Researcher: How does a nanobody grip a patch of strands and loops that mixes greasy side chains with threonines and charges? The target is copper resistance protein C from Pseudomonas.

Target sequence: MLLKKALTTAALLGSLLAASSVFAHAHLKSQVPAADSTVSAPTELRLVFSEGVEATFTKVTINGVPAKKLATEGSDKKTLIVTPDAPLTAGEYKVEWHAVSVDTHKSEGAYSFKVGQ

Starting nanobody: QVQLVESGGGSVQAGGSLRLSCAASGSLENSIFMGWYRQAPGKQRELVAAIFYGDEPEYADFVKGRFTISRDNAKNTVYLQMNSLKPEDTAVYYCKAVYRDEDDDDATYAYWGQGTQVTVSS

Folding the sequences together gives this model.
Amino acid sequence: MLLKKALTTAALLGSLLAASSVFAHAHLKSQVPAADSTVSAPTELRLVFSEGVEATFTKVTINGVPAKKLATEGSDKKTLIVTPDAPLTAGEYKVEWHAVSVDTHKSEGAYSFKVGQ
Amino acid sequence: QVQLVESGGGSVQAGGSLRLSCAASGSLENSIFMGWYRQAPGKQRELVAAIFYGDEPEYADFVKGRFTISRDNAKNTVYLQMNSLKPEDTAVYYCKAVYRDEDDDDATYAYWGQGTQVTVSS
Repeated sequence: MLLKKALTTAALLGSLLAASSVFAHAHLKSQVPAADSTVSAPTELRLVFSEGVEATFTKVTINGVPAKKLATEGSDKKTLIVTPDAPLTAGEYKVEWHAVSVDTHKSEGAYSFKVGQ
Repeated sequence: QVQLVESGGGSVQAGGSLRLSCAASGSLENSIFMGWYRQAPGKQRELVAAIFYGDEPEYADFVKGRFTISRDNAKNTVYLQMNSLKPEDTAVYYCKAVYRDEDDDDATYAYWGQGTQVTVSS
């Protein structure tokens, strides 16, 4: 199926609603708290992706425990706000994520940070 | 070029059912993604049900067990069966299909329908 943005005058009926081709997997660009940092206990994590993500199909665990809530921030949907299931105490935390980009591609990754006293 | 046309929206009381249809002008069999999204007033458009290439249907948690996405390749149509509807399901529902570019293995094209309104009254 091989639509090359060629339009015909007989594009019949209804509007042509083709979106531009975009070729991207969501890669994690930055995190708050930052990977490998030691911080005071955060109330949320902020994951910034290279592309927008679908929060409703994205999964995040913190030390294996699913996040309480996921939501995107901003119209580009590139920032995922992660609410932990319970307050984070001093310790080490591994964050694992599985994302679905707005471009419908699946990707995944992991990182760690520490919470200090 | 693919055009997607949604139908089946309307008003229903809570607990009711609706079946949305998305008819494509080209083959859906060659798509790499088909999905239903919704957008309530003042909210971001969100994915609710999807068929990724080669995979079983997947659902957002808030519709699991109530909504079913399916496709009929012979009719080039994707459906969303919505059961046990709640007022919070009120939104404009959009269908989306994504295809791979024949000439560029790294390119895709996405097509959206115009949307169909679903209103669930309590």

Modeller: It has to cover the greasy parts while satisfying their polar neighbours. Here the binder's L47, A50 and F52 lie against target F57, its F33 rests on target T104, and its D55 and E58 pair with target K106. Numbering is sequential along each chain, not an antibody scheme. All structures and outcomes here are computed, not measured.

Researcher: What does D103→E do in the binder's CDR3?

Modeller: It is expected to leave binding unchanged. Neither acid holds a steady target contact. Binder A110 gains a backbone hydrogen bond to target A18, while T108 loses one to target S21. D103 stays.

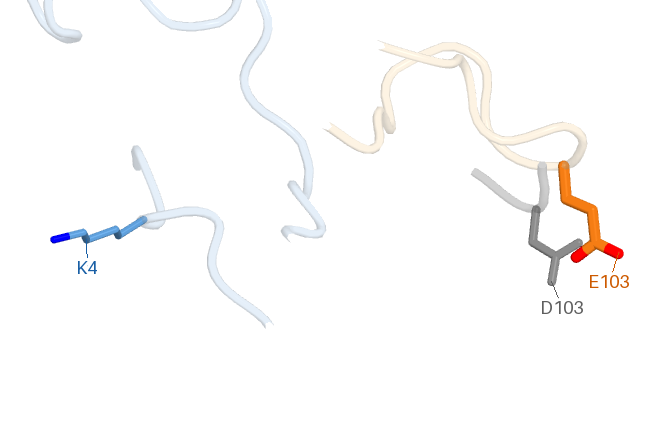
D103→E near target K4, with the old side chain gray, the new one orange and target residues blue. In every panel, a dashed line is a polar contact in that particular model; the text counts only contacts that most of the models share.

Researcher: And G26→P, stiffening CDR1?

Modeller: The mutant is level with the start in silico and is set aside. Neither residue engages the target. The pose shifts, and CDR3 lets go of target F23 and S21 at no apparent cost.

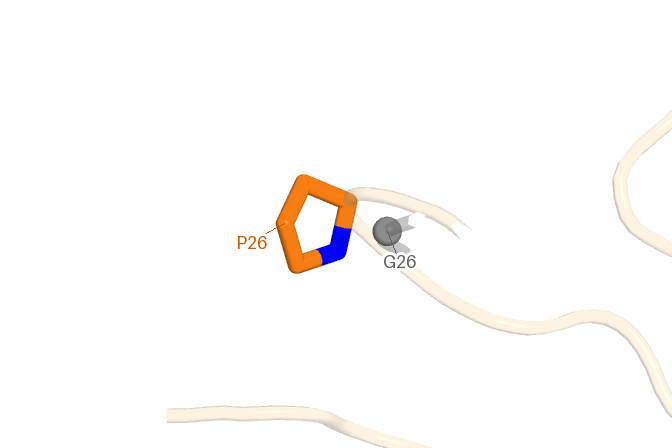
G26→P, with the old binder laid onto the new pose.

Researcher: What about E58→K in CDR2 with D103→N in CDR3?

Modeller: The pair is predicted to diminish binding sharply, and no reliable pose emerges. A lysine replacing the salt-bridge partner of target K106 probably repels it. Since D103 has no steady contact, I suspect position 58, though neither mutation is tested alone.

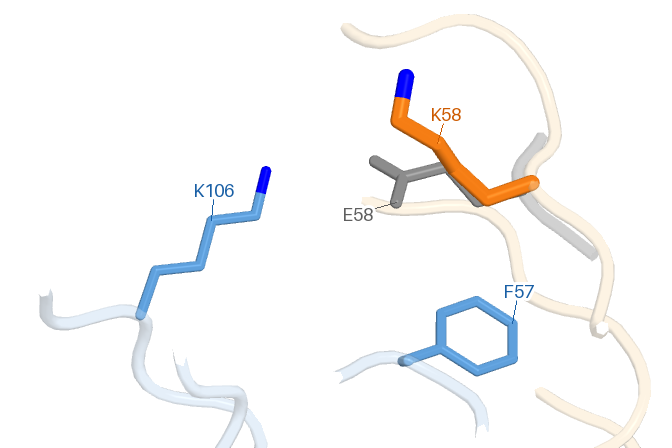
E58→K beside target F57 and K106.

Researcher: How does F33→T fare in CDR1?

Modeller: It underperforms badly in silico. The original ring packs against target T104, whereas the mutant finds no convincing placement. Threonine is probably too small and polar to replace that broad surface.

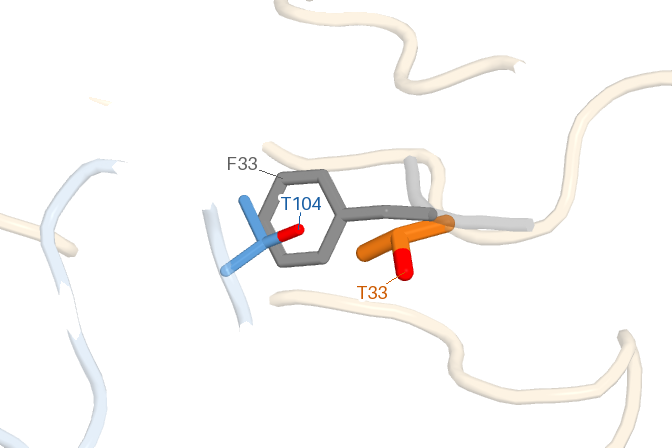
F33→T near target T104, with the mutant laid onto the earlier pose.

Researcher: What happens with A107→R in CDR3?

Modeller: It is expected to enhance affinity, and this becomes the best design so far. Alanine only grazes target S21 and F23, and arginine has no steady partner. Binder D106 and T108 release that stretch, while F52 gains packing on target T104. Any benefit seems indirect, perhaps from tempering a very acidic loop.

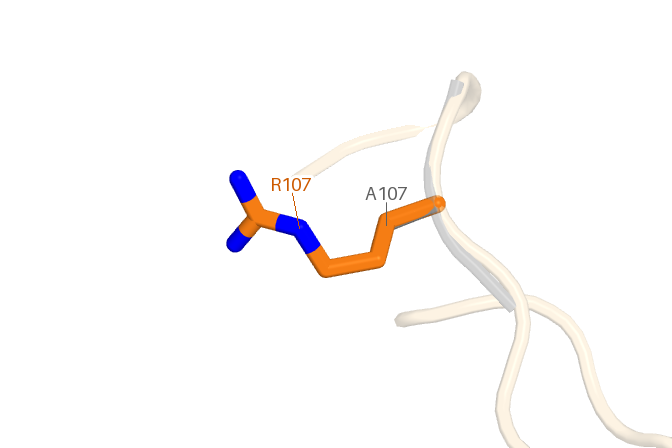
A107→R, with the old binder laid onto the new pose.

Researcher: On that background, what of D55→E in CDR2 with A110→G in CDR3?

Modeller: Together they are predicted to boost binding, so both join R107 in the best design so far. Glutamate keeps the salt bridge to target K106, position 110 has no steady contact either way, and F52 loses its packing on T104. A longer acid or a more flexible loop might help, but their effects cannot be separated.

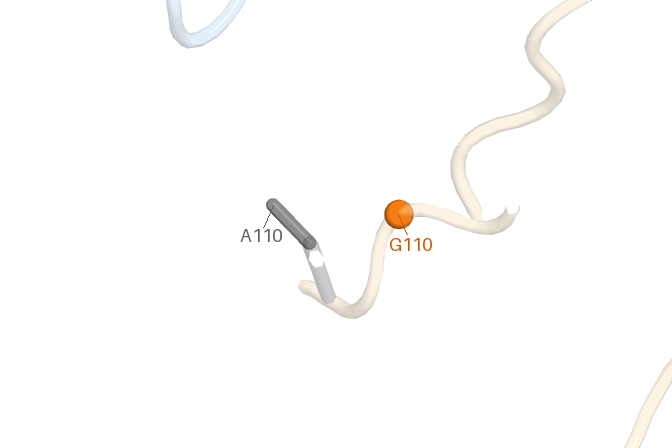
A110→G, with no target residue close enough to draw.

Researcher: And Y59→K in the binder's CDR2?

Modeller: That is expected to hurt a great deal, so tyrosine stays. Both residues merely brush target F57, so contacts don't explain it. A positive charge may be unwelcome beside the acids that engage target K106.

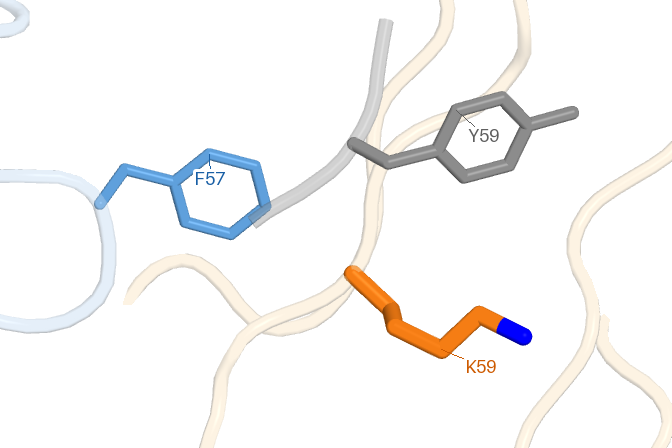
Y59→K beside target F57.

Researcher: Does D106→S in CDR3 change anything?

Modeller: Predicted binding is much the same. Aspartate has no steady contact by now, and serine only skims target S21 and V22. The charge looks dispensable, but the mutation is not kept.

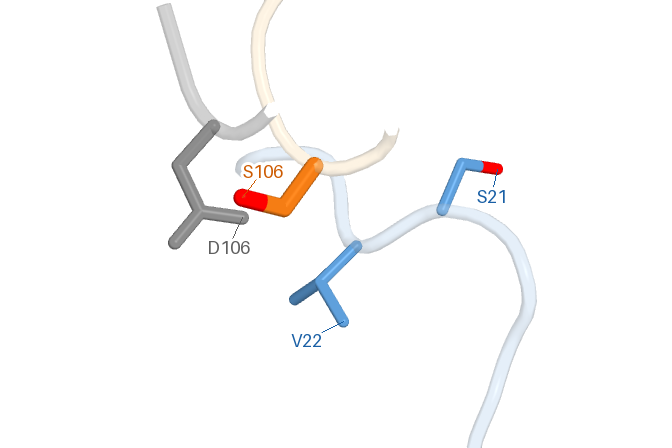
D106→S near target S21 and V22.

Researcher: What about F33→N in CDR1 with A50→Y in CDR2?

Modeller: This mutant is far inferior by the score and has no dependable pose. Asparagine removes the ring from target T104, while tyrosine may crowd target F57 where alanine fits. Either could be enough.

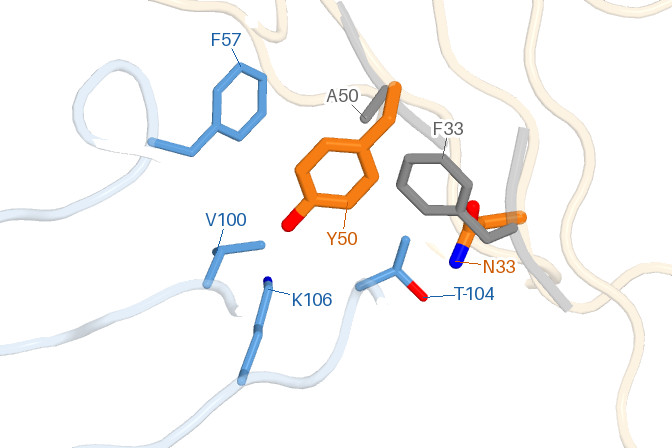
F33→N and A50→Y laid onto the earlier pose, with target F57, V100, T104 and K106.

Researcher: How about L28→I in CDR1?

Modeller: It ties with the best design so far in silico, and L28 remains. Neither isomer makes lasting contact, so the target probably cannot sense the changed branching.

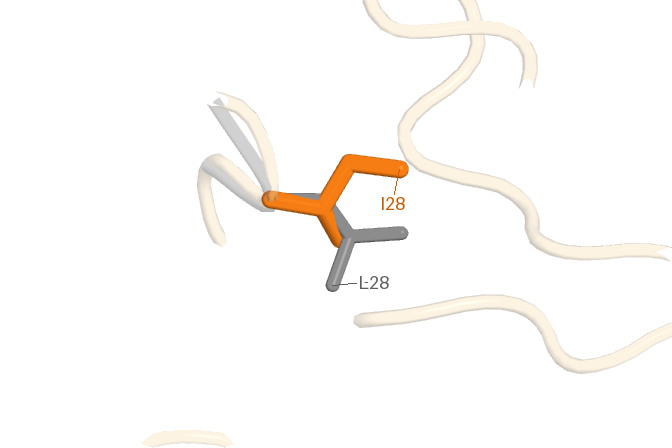
L28→I, with the old binder laid onto the new pose.

Researcher: And I32→V, in the same loop?

Modeller: It is expected neither to help nor to hurt, and is left out. Although next to F33, neither side chain engages the target, so the lost carbon seems immaterial.

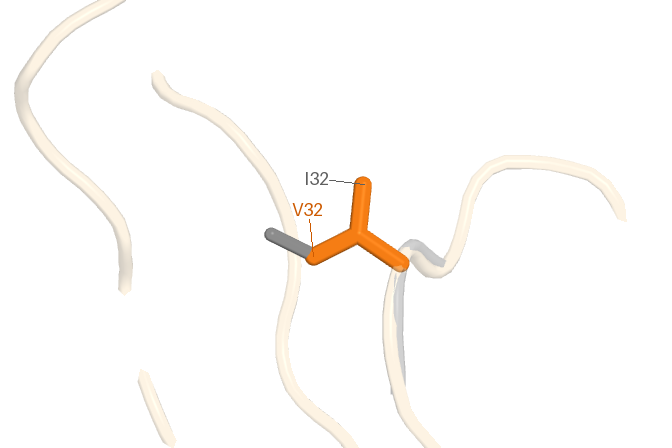
I32→V, with the old binder laid onto the new pose.

Researcher: What does F33→G do?

Modeller: It is expected to reduce affinity greatly. Glycine cannot cover target T104, and the pose shifts. Binder F52 picks up T104, Y37 packs against and hydrogen-bonds to target E54, and R45 loses its backbone bond to target K77. The new contacts apparently cannot replace the ring.

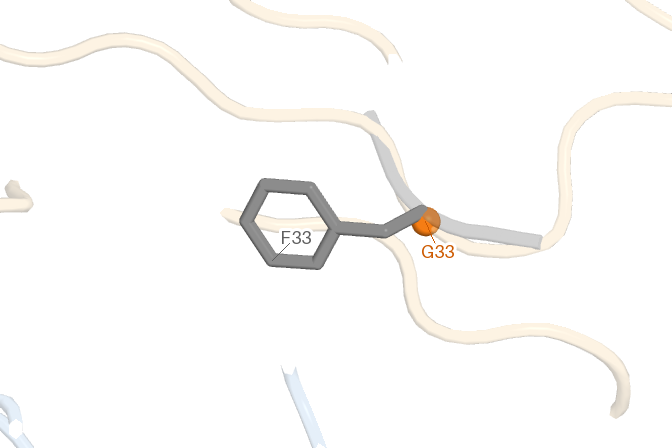
F33→G, with the old binder laid onto the new pose.

Researcher: What about Y59→L in CDR2?

Modeller: The mutant matches the best design so far by the score, without replacing it. Leucine brushes target F57 as tyrosine does, and binder A60 regains packing there. The ring seems optional, which suggests that lysine's trouble is its charge.

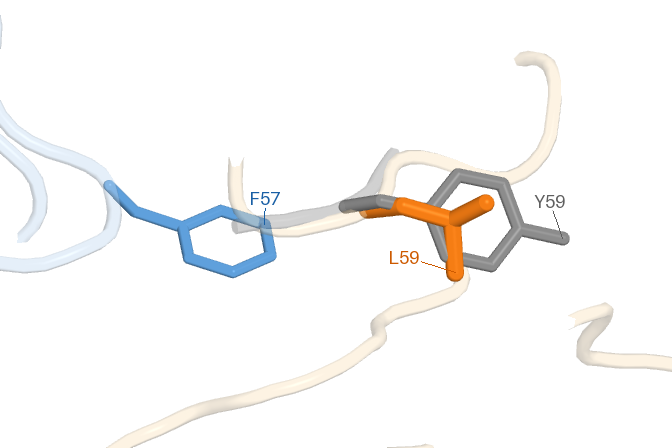
Y59→L beside target F57, with the old binder laid onto the new pose.

Researcher: And I32→V in CDR1 combined with V98→A in CDR3?

Modeller: Predicted affinity holds steady, and neither is adopted. The pose shifts, but position 32 stays out of contact and alanine, like valine, only grazes target T104. Such a glancing touch apparently needs little bulk.

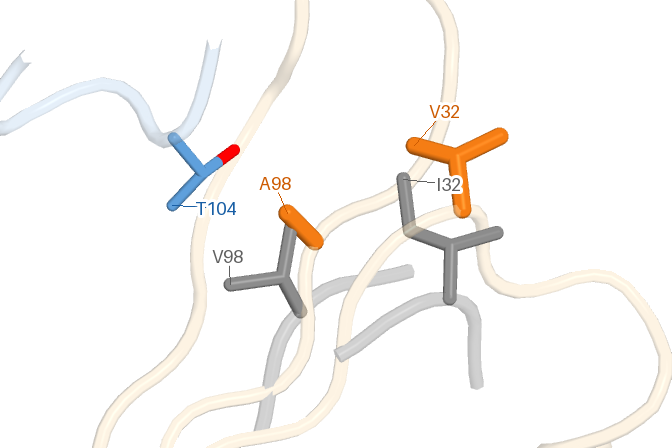
V98→A and I32→V, with target T104.

Researcher: How does A50→D fare in CDR2?

Modeller: It is predicted to diminish binding severely, leaving no credible pose. Alanine's methyl sits against target F57. An acid there would probably have to shed its water without finding a compensating partner.

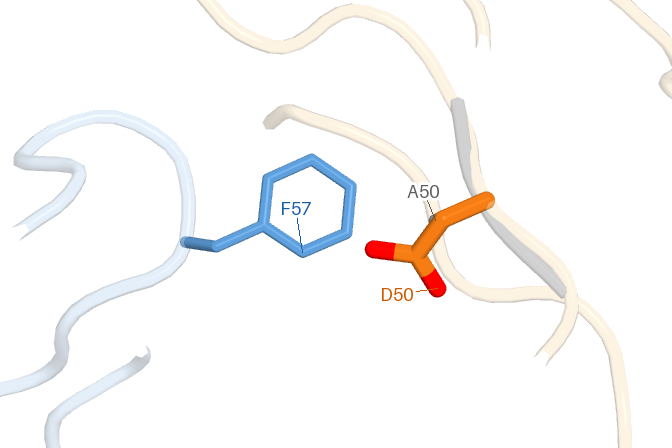
A50→D beside target F57, with the mutant laid onto the earlier pose.

Researcher: What of G54→F, also in CDR2?

Modeller: This one underperforms in silico and is dropped. Neither residue makes steady contact, so the interface offers no explanation. The turn may rely on backbone angles that glycine adopts most easily.

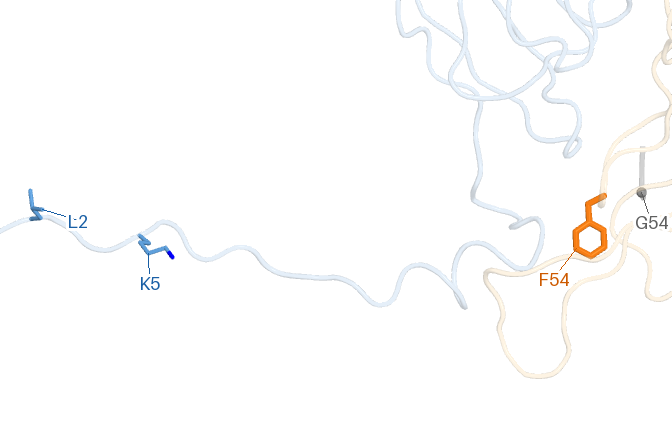
G54→F near target L2 and K5.

Researcher: And F52→W with G54→S in that loop?

Modeller: The pair is expected to hurt, and is not kept. Tryptophan preserves the packing on target F57, V100 and K106 and adds a hydrogen bond to the T104 backbone, while serine stays out of contact. Losing glycine could be the cost, as with G54→F, but tryptophan's own effect is unknown.

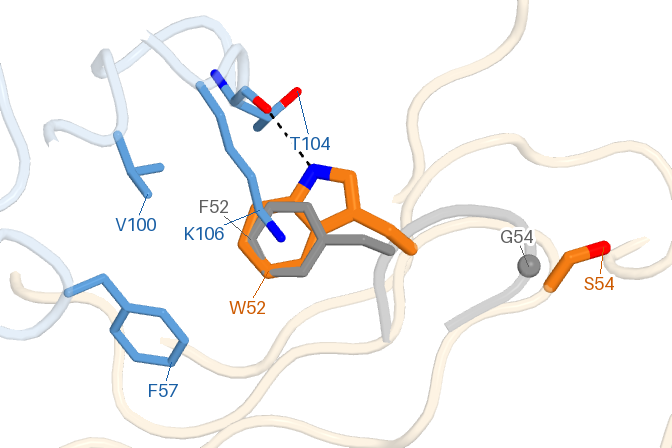
F52→W and G54→S with target F57, V100, T104 and K106, the old binder laid onto the new pose.

Researcher: Which design comes out best overall?

Modeller: The one carrying D55→E, A107→R and A110→G, which far outperforms the start in silico and has a confidently predicted interface.

Final nanobody: QVQLVESGGGSVQAGGSLRLSCAASGSLENSIFMGWYRQAPGKQRELVAAIFYGEEPEYADFVKGRFTISRDNAKNTVYLQMNSLKPEDTAVYYCKAVYRDEDDDDRTYGYWGQGTQVTVSS

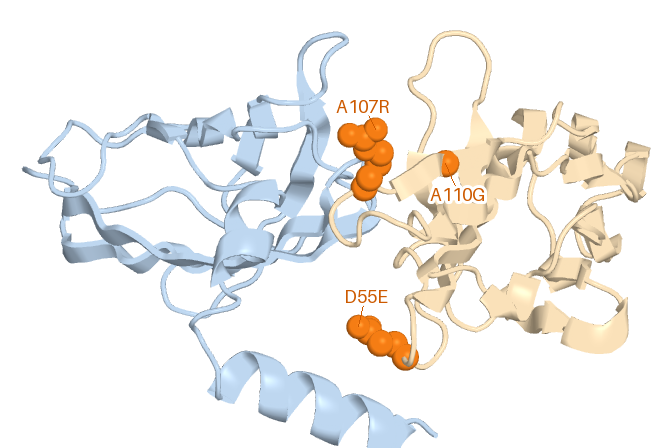
The final complex, with the target pale blue, the binder pale orange and changed side chains as orange spheres.

Researcher: So what does this target want from a binder?

Modeller: The predictions favor nonpolar cover for target F57, V100 and T104, with acids at the rim. On the binder, that means a ring at 33, a small nonpolar residue at 50, phenylalanine at 52, and glutamates at 55 and 58 facing target K106. Glycine is preferred at 54 and an uncharged, hydrophobic side chain at 59.

The framework also contributes in the model, though no mutation probes it. Binder L47 packs on target E54 and F57, E46 and F62 rest on T56, and D61 pairs with K59. Binder Q44 hydrogen-bonds to target T72 and G74, and R45's backbone to K77. From CDR3, K96 bonds to the target's V102 backbone, while the loop's outer stretch tolerates change and favors arginine at 107 without needing a steady contact.

The predictions argue against shrinking F33, burying an acid at 50, replacing G54, and placing lysine at 59 or, probably, at 58.